# Designing an antibody Fv against a Cellulomonas STAS domain-containing protein

Target sequence: MDGVAQVWGPEDRVGTVRVLATAEAVEITLTGEVDAELGEELDAAARVVHEYGLPVRMDATDVTFMDSTGVRLIARCYANGPVTVTASPTVRFLLEILAMDDVLAAPQ

Starting Fv, with VH and VL each numbered sequentially: VH: QVQLVQSGAELKKPGASVKLSCKASGYTFERHIISWVKQATGQGLEWIGEILSGLNFIYYNEKFKGRATLTADKSTSTAYMELRSLRSEDSAVYFCARTGKMFVFGIWGTGTTVTVSS VL: DIQMTQSPSSLSASVGDRVTITCKASDHIYNLLAWYQQKPGQAPRLLISGASTLETGVPSRFSGSGTGKDYTLTISSLQPEDFATYYCQQIDSPPFTFGGGTKVEIK

A model of the two together, with the target as the first chain:
Amino acid sequence: MDGVAQVWGPEDRVGTVRVLATAEAVEITLTGEVDAELGEELDAAARVVHEYGLPVRMDATDVTFMDSTGVRLIARCYANGPVTVTASPTVRFLLEILAMDDVLAAPQ
Amino acid sequence: QVQLVQSGAELKKPGASVKLSCKASGYTFERHIISWVKQATGQGLEWIGEILSGLNFIYYNEKFKGRATLTADKSTSTAYMELRSLRSEDSAVYFCARTGKMFVFGIWGTGTTVTVSS
Amino acid sequence: DIQMTQSPSSLSASVGDRVTITCKASDHIYNLLAWYQQKPGQAPRLLISGASTLETGVPSRFSGSGTGKDYTLTISSLQPEDFATYYCQQIDSPPFTFGGGTKVEIK
């Protein structure tokens, strides 16, 4: 079940979303600034997660900023099944403040 | 033990303001969102807004924006909701609730009854 | 705003009955749905988070199911303490709207 659903943000330096559905997981990679400007891409990622119903592995190690729209993606994933987030310091701090830190992977 | 203790009942005239309190204990106050919910007598539940004092984050239901003000005092672990320009339809029980994972309202205060009558 | 349509608005049931309550969202809420129980004079009590996750201390006769826009709370064998009003709430998008409630009454 190698899905090829890929979702990209603009090619500038603001932020990006990449989604890959594999046989075992939906893998989401976030970079840069994750906010409302990525709204459509984040919604598309959530649809892929919902459609496939697989565990989510999220790589957010290169995220420099995240607001509620990014947190909403994480919440949507968590409501669909297991999710593990590898977080930048910024994302880690946000998840800890929101009491969502049980999704965090061990530091790399 | 996590608790939310709300202030006592209020009787107000139309046009007045009311400021309700919600004192938290048993957890790190500034690390959790507090939401406010209205329940008019015999009616359903209506979300007013939320506050996360650790990030100075406040978000209102548009229906209440401009009349409701959410504040918090971290030193006393107390959240406040002020409602201005009261009308008879503001008569209700007002709850505070702590949100947790998935933003569900896992811990509720016992409610404060506000009665607006002339 | 996401509208939450809850049905039925009330029902009468006997101890031991299977009870089913539904909520329909006007838009996809990605399983970000909670179910609450409220007894007269009390605050609501959280029963189910994430559409189907039973909260600690909630009896196993309660279950939640559904996805997308359509969600269901089931009480498999109604007990005397279950006579109450039940509410769903979507927590995907502010304002975090509630269903209109379902009053479960003793027959």
């Amino acid at each position: 079940m190698d899905g090829v659903a890929q979702v990209w943000g603009p090619e500038d330096r603001v932020g990006t979303v990449r989604v890959l559905a594999t046989a075992e997981a939906v893998e989401i990679t976030l970079t840069g600034e994750v906010d409302a400007e990525l709204g459509e891409e984040l919604d598309a990622a959530a649809r892929v997660v919902h459609e496939y119903g697989l565990p989510v592995r999220m790589d957010a190690t290169d995220v420099t900023f995240m607001d509620s729209t990014g947190v909403r993606l994480i919440a949507r994933c968590y409501a669909n099944g297991p999710v593990t987030v590898t977080a930048s310091p910024t994302v880690r701090f946000l998840l800890e403040i929101l009491a969502m830190d049980d999704v965090l992977a061990a530091p790399q | 033990q996590v608790q939310l203790v709300q202030s006592g009942a209020e009787l107000k005239k139309p046009g007045a303001s009311v400021k309700l309190s919600c004192k938290a204990s048993g957890y790190t106050f500034e690390r959790h969102i507090i939401s406010w919910v209205k329940q008019a007598t015999g009616q359903g539940l209506e979300w007013i807004g939320e506050i996360l004092s650790g990030l100075n984050f406040i978000y209102y239901n548009e229906k209440f924006k401009g009349r409701a003000t959410l504040t918090a005092d971290k030193s006393t672990s107390t959240a406040y909701m002020e409602l201005r320009s009261l009308r008879s339809e503001d008569s209700a029980v007002y709850f505070c609730a702590r949100t947790g994972k998935m933003f569900v309202f896992g811990i509720w205060g016992t409610g404060t009854t506000v009665t607006v009558s002339s | 705003d996401i509208q939450m349509t809850q049905s039925p608005s009330s029902l009468s049931a006997s101890v031991g009955d299977r009870v089913t309550i539904t909520c329909k969202a006007s838009d996809h809420i990605y399983n970000l749905l909670a179910w609450y129980q409220q007894k007269p004079g009390q605050a609501p009590r959280l029963l189910i988070s994430g559409a189907s996750t039973l909260e600690t201390g909630v009896p196993s006769r309660f279950s939640g199911s559904g996805t997308g826009k359509d969600y269901t709370l089931t009480i498999s064998s109604l007990q005397p303490e279950d006579f109450a009003t039940y509410y769903c709430q979507q927590i995907d998008s502010p304002p975090f709207t509630f269903g209109g409630g379902t009053k479960v009454e003793i027959k």

All structures and outcomes here are computed predictions, with no laboratory measurement behind them.

## VH p.Met102Arg, VL p.Tyr30Glu

VH Met102 (CDR-H3) rests against target Tyr78 and Ala79, and VL Tyr30 (CDR-L1) against target Ala46 and Arg76. What happens when both become charged?

The design is predicted to weaken binding sharply, and no reliable pose emerges. Burying charge may cost too much at either site. The starting Fv remains the parent, the best design so far.

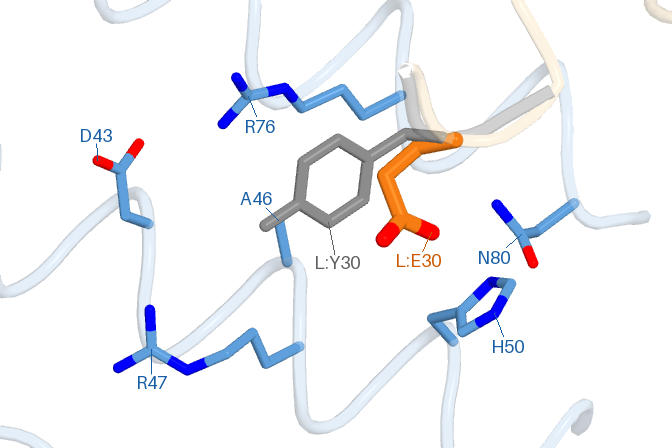
VL p.Tyr30Glu on the parent's pose near target Ala46, Arg47 and Arg76, with the old side chain gray, the new orange and the target blue. Only one of the repeated predictions is pictured each time, with dashes for its possible hydrogen bonds; only those that persist from model to model count as bonds in the text.

## VH p.His32Tyr, VH p.Met102Leu, VL p.Gly50Val

VH His32 (CDR-H1) grazes target Ile97 and Ala99, VH Met102 meets Tyr78 and Ala79, and VL Gly50 (CDR-L2) brushes Ala79. How do these mostly hydrophobic replacements fare?

They are predicted to strengthen binding, giving a new parent. VH Tyr32 only skims target Ala99, but VH Leu102 packs against Ala75 and Tyr78, and VL Val50 against Ala79. Fuller coverage of this nonpolar helix face probably helps.

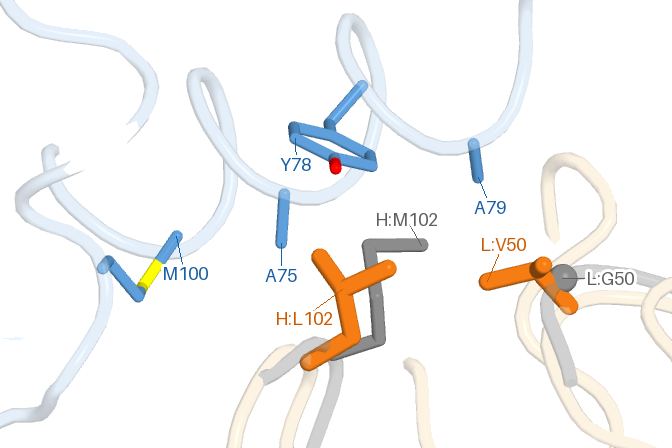
VH p.Met102Leu and VL p.Gly50Val beside target Ala75, Tyr78 and Ala79.

## VH p.Leu55Tyr, VH p.Leu102Asp, VL p.Asp92Thr

VH Leu55 (CDR-H2) contacts target Phe93 and Ile97, and VH Leu102 covers Ala75 and Tyr78. VL Asp92 (CDR-L3) forms a salt bridge with target Arg76 and a backbone hydrogen bond to Arg72. What does changing all three do?

Predicted binding weakens greatly, with no dependable pose, so the parent stays. Putting an acid against nonpolar surface and removing a salt bridge are both plausible causes.

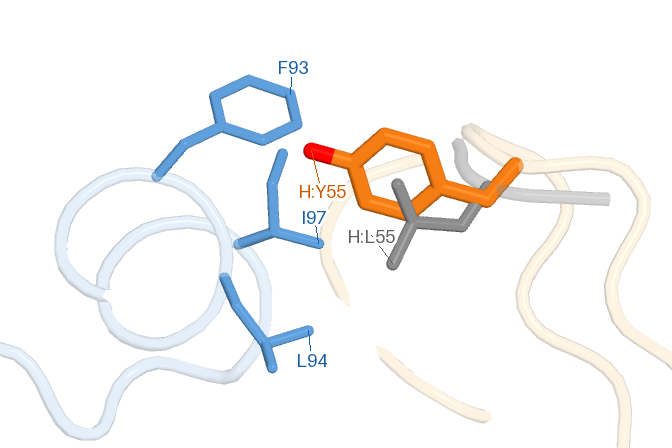
VH p.Leu55Tyr on the parent's pose near target Phe93, Leu94 and Ile97.

## VH p.Tyr32Asn, VL p.Asn31Trp

VH Tyr32 skims target Ala99, while VL Asn31 (CDR-L1) packs against Ala79 and hydrogen-bonds to its backbone. What comes of shrinking one and enlarging the other?

This pair is predicted to weaken binding and is dropped. VH Asn32 makes no stable contact. VL Trp31 reaches target His50, Ala79 and Asn80, but the hydrogen bond disappears and VL Tyr30 loses target Arg47. The added bulk seems not to repay those losses.

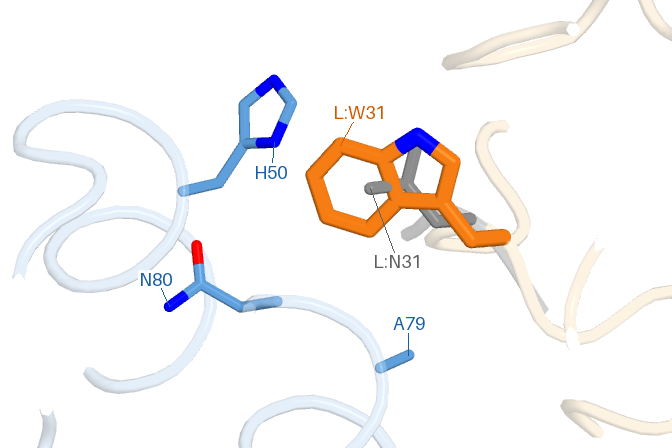
VL p.Asn31Trp beside target His50, Ala79 and Asn80.

## VH p.Leu55Phe, VH p.Phe103Pro, VL p.Phe96Asp

VH Leu55 lies on target Phe93 and Ile97, VH Phe103 (CDR-H3) on Val71, Arg72 and Met100, and VL Phe96 (CDR-L3) grazes Arg72. What follows from redistributing the aromatic rings?

Binding is predicted to weaken, and the parent stands. The Fv docks differently: VH Phe55 moves to target Ala75, Tyr78, Met100 and Val103, VH Pro103 only brushes Arg76, and VL Asp96 has no lasting contact. Losing the VH Phe103 ring may unseat the earlier pose.

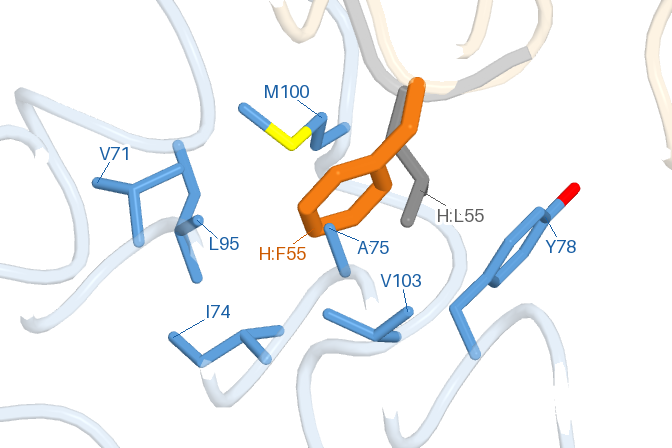
VH p.Leu55Phe near target Ala75, Tyr78, Met100 and Val103, with the parent overlaid on the new pose.

## VH p.Leu55Phe, VL p.Leu32Phe, VL p.Asp92Asn

VH Leu55 touches target Phe93 and Ile97, VL Leu32 (CDR-L1) nestles against Ala75, Arg76 and Ala79, and VL Asp92 pairs with Arg76. How do two rings and an amide compare?

They are predicted to weaken binding severely, leaving no trustworthy pose, and are discarded. Asparagine keeps aspartate's shape without its charge, and the rings may crowd sites that fit leucine.

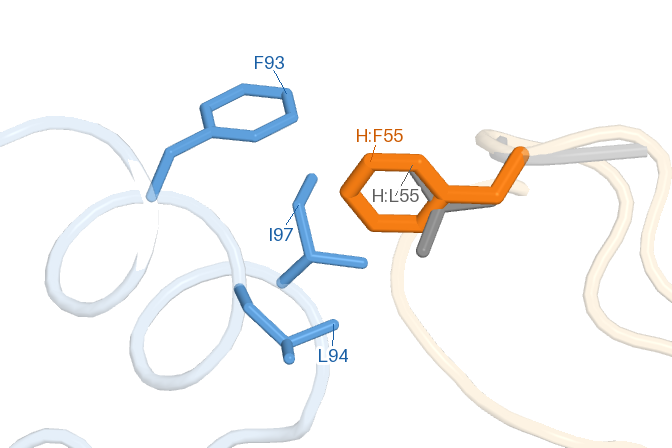
VH p.Leu55Phe on the parent's pose near target Phe93, Leu94 and Ile97.

## VH p.Gly100Ser, VL p.Ser93Asp

VH Gly100 (CDR-H3) has no stable target contact, and VL Ser93 (CDR-L3) just reaches target Arg76. What do a hydroxyl and an acid bring?

The swaps are predicted to strengthen binding and enter the parent. VH Ser100 brushes target Leu98 and Ala99, while VL Asp93 forms a salt bridge with Arg72. That charge pair is the likelier contributor, though neither swap is tested alone.

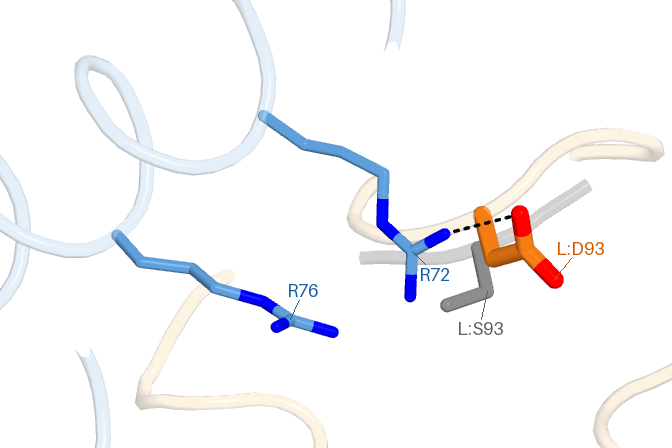
VL p.Ser93Asp beside target Arg72 and Arg76.

## VH p.Leu55Tyr, VH p.Phe103Tyr, VL p.Asp92Ile

In this parent, VH Leu55 contacts target Phe93, VH Phe103 contacts Leu98, and VL Asp92 pairs with Arg76. How do two tyrosines and an isoleucine perform?

Predicted binding weakens steeply and no pose is convincing, so the parent is retained. Isoleucine cannot balance the arginine's charge, and the new hydroxyls may lack partners on nonpolar surface.

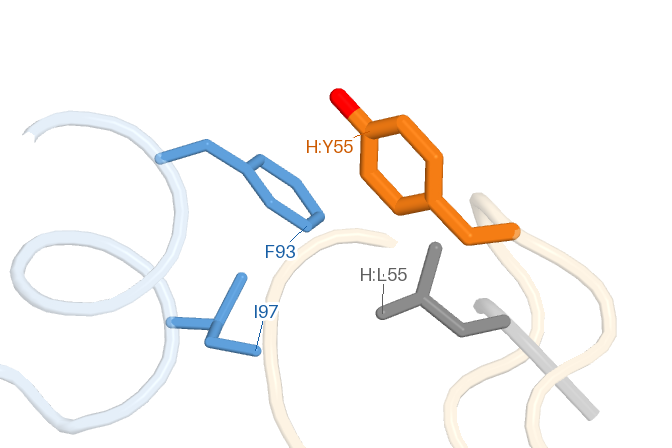
VH p.Leu55Tyr near target Phe93 and Ile97.

## VH p.Glu30Asp, VH p.Leu52Ile, VH p.Lys101Pro

VH Glu30 (CDR-H1) has no steady partner, and VH Leu52 (CDR-H2) rests on target Ile97. VH Lys101 (CDR-H3) packs against target Tyr78 and Met100, hydrogen-bonds to Tyr78 and forms a salt bridge with Asp102. What happens when proline accompanies two conservative swaps?

The combination is predicted to strengthen binding and becomes the parent. VH Pro101 packs against target Val71, Leu98 and Met100, VH Ile52 shifts to Leu98, and VH Asp30 grazes Ile97. VH Tyr32, Ile33 and Leu55 gain packing on target Ala99, Leu98 and Leu94 respectively, while VH Phe103 leaves Leu98. Hydrophobic burial, perhaps with a stiffer loop, appears to outweigh the lost polar bonds.

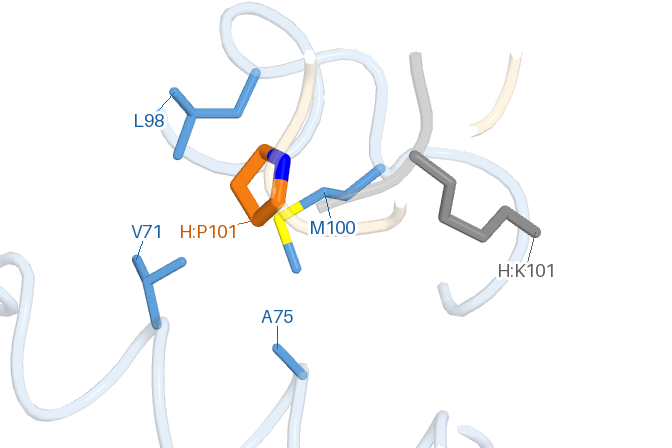
VH p.Lys101Pro near target Val71, Leu98 and Met100, with the previous parent overlaid on the new pose.

## VH p.Leu55Val, VH p.Pro101Leu, VL p.Asp93Ser

VH Leu55 spans target Phe93, Leu94 and Ile97, VH Pro101 meets Val71, Leu98 and Met100, and VL Asp93 pairs with Arg72. What results from two aliphatic swaps and a return to serine?

This design is predicted to weaken binding greatly and is set aside. VH Val55 keeps only target Phe93, VH Leu101 moves to Tyr78, and VL Ser93 merely brushes Arg72. Neighboring contacts rearrange, including a new backbone hydrogen bond from VH Leu102 to target Leu98, but apparently cannot replace the lost packing and salt bridge.

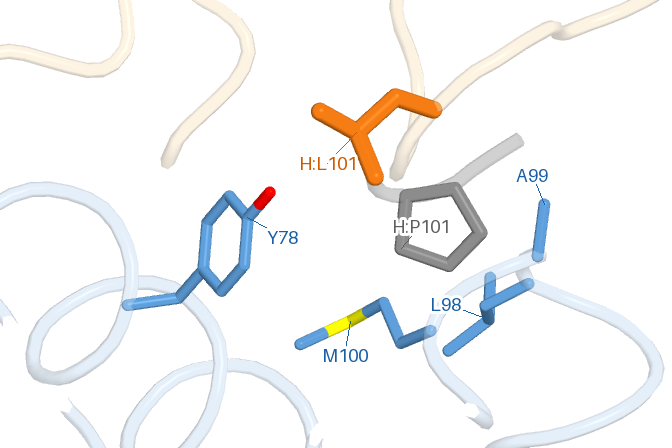
VH p.Pro101Leu near target Tyr78, Leu98 and Met100, with the parent overlaid on the new pose.

## VH p.Asp30Glu, VH p.Ser100Ile, VL p.Tyr30Phe

VH Asp30 skims target Ile97, VH Ser100 skims Leu98 and Ala99, and VL Tyr30 lies across Ala46, Arg47, His50 and Arg76. What do a longer acid, a branched side chain and a plain ring do?

Together they are predicted to weaken binding, so the parent holds. VH Glu30 and VL Phe30 keep the same contacts, but VH Ile100 makes no steady one. VH Ile33, VH Leu102 and VL Val50 lose target Leu98, Met100 and Tyr78 respectively, suggesting that isoleucine's bulk disturbs nearby packing.

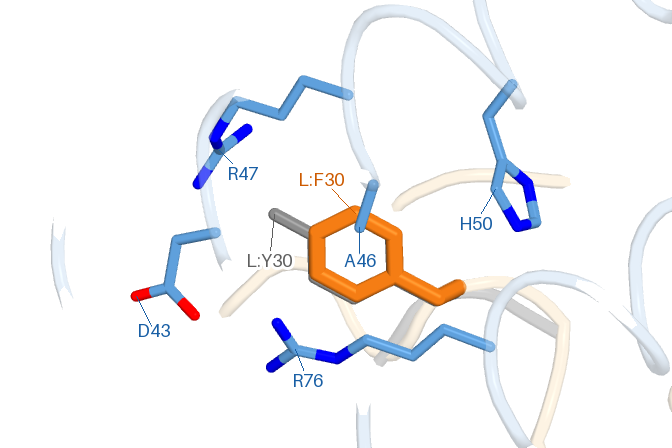
VL p.Tyr30Phe beside target Ala46, Arg47, His50 and Arg76.

## VH p.Leu102Asn, VL p.Leu32Ile, VL p.Asp92Glu

VH Leu102 covers target Ala75, Tyr78 and Met100, VL Leu32 meets Ala75, Arg76 and Ala79, and VL Asp92 pairs with Arg76. How do similarly sized replacements fare?

Binding is predicted to weaken drastically, without a credible pose, and none is kept. Asparagine likely suits the nonpolar patch poorly, though altered branching or acid length could also matter.

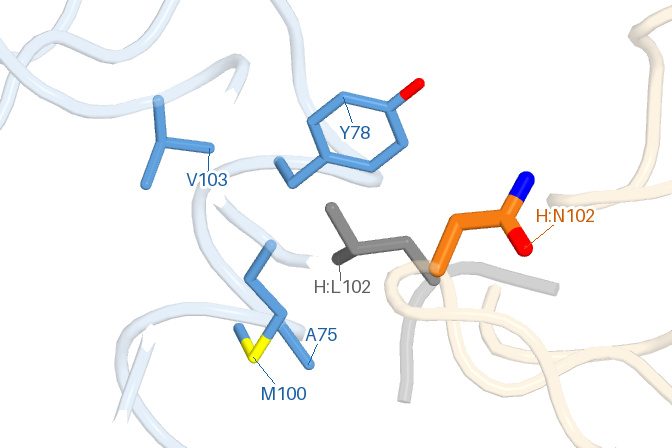
VH p.Leu102Asn on the parent's pose near target Ala75, Tyr78 and Met100.

## VL p.Thr53Asn, VL p.Ile91Thr

Neither VL Thr53 (CDR-L2) nor VL Ile91 (CDR-L3) steadily touches the target. Do swaps here matter?

They are predicted to weaken binding greatly, and the parent stays. Neither new residue makes stable contact. VH Pro101 gains target Ala99, while VH Tyr32, Ile52 and Leu55 lose Ala99, Leu98 and Leu94 respectively. The effect seems indirect, and the contacts do not reveal its origin.

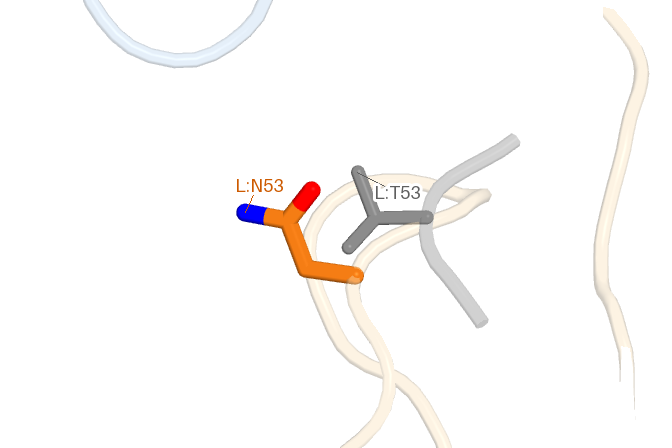
VL p.Thr53Asn, with no target residue close enough to draw.

## VH p.Thr99Arg, VH p.Val104Ala, VL p.Ile91Thr, VL p.Pro94Thr

VH Thr99 and Val104 (CDR-H3) and VL Ile91 and Pro94 (CDR-L3) all lack steady target contacts. What does replacing them do?

The set is predicted to strengthen binding and forms the new parent. The replacements also lack stable contacts. VH Ser100 now packs against target Ala99, while VH Leu55 loses Leu94 and VH Leu102 loses Ala75, which hardly explains the gain. Loop shape may be responsible. VL p.Ile91Thr also appears in the preceding design, so it cannot be judged by itself.

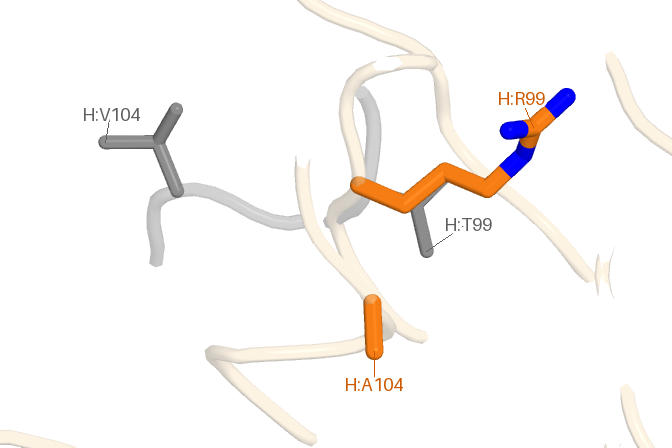
VH p.Val104Ala and p.Thr99Arg, with the previous parent overlaid on the new pose and no target residue close enough to draw.

## VH p.Gly54Asp, VL p.Tyr30Glu, VL p.Leu32Tyr

VH Gly54 (CDR-H2) grazes target Ile97. VL Tyr30 covers target Ala46, Arg47, His50 and Arg76, and VL Leu32 meets Ala75, Arg76 and Ala79. What do two acids and a tyrosine offer?

They are predicted to weaken binding sharply, with no reliable pose, and are rejected. Even beside arginines, glutamate may not replace a ring's broad packing, and tyrosine may overfill the leucine site.

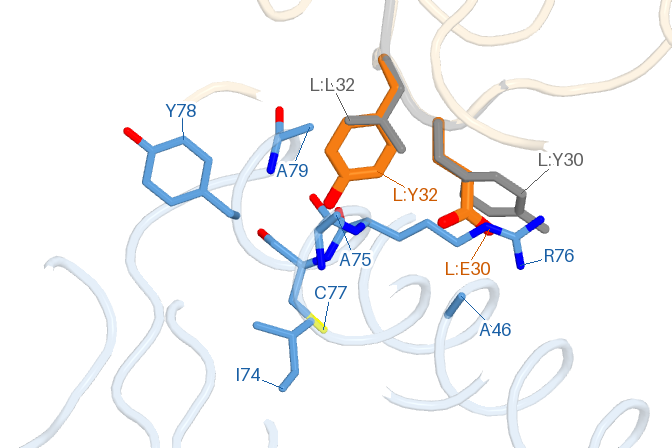
VL p.Leu32Tyr and p.Tyr30Glu on the parent's pose near target Ala46, Ala75, Arg76 and Ala79.

## What this target wants from a binder

The best design is the parent completed by VH p.Thr99Arg, VH p.Val104Ala, VL p.Ile91Thr and VL p.Pro94Thr. Its modelled interface is confident, and it is predicted to bind far more strongly than the starting Fv.

Its sequence: VH: QVQLVQSGAELKKPGASVKLSCKASGYTFDRYIISWVKQATGQGLEWIGEIISGLNFIYYNEKFKGRATLTADKSTSTAYMELRSLRSEDSAVYFCARRSPLFAFGIWGTGTTVTVSS VL: DIQMTQSPSSLSASVGDRVTITCKASDHIYNLLAWYQQKPGQAPRLLISVASTLETGVPSRFSGSGTGKDYTLTISSLQPEDFATYYCQQTDDTPFTFGGGTKVEIK

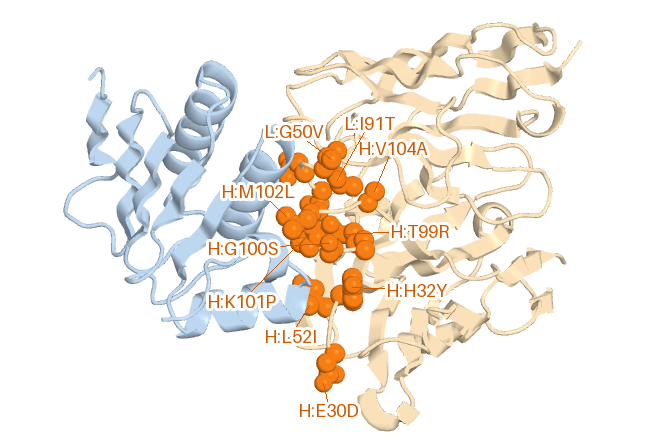
The final complex, target pale blue and binder pale orange, with side chains changed from the start as orange spheres.

The predictions favor compact hydrophobic side chains against the target's nonpolar surface. VH Pro101 and Leu102, with Phe103, cover target Val71, Tyr78, Leu98, Met100 and Val103. VH Ile33, Ile52 and Leu55 cover Phe93, Ile97 and Leu98, while VL Leu32 and Val50 flank Ala79. A small VH Ser100 and aromatic VH Tyr32 meet target Ala99.

Around that core, they favor VL Asp92 and Asp93 opposite target Arg76 and Arg72, VH Arg31 opposite Asp101, a ring at VL Tyr30, and the hydrogen bond from VL Asn31 to the Ala79 backbone.

They disfavor polar or charged residues at VH 102, glutamate at VL 30, and the replacements tried for VH Leu55, VL Leu32 and VL Asp92. Because swaps always come in combination, these are patterns across designs, and no single swap's effect is established.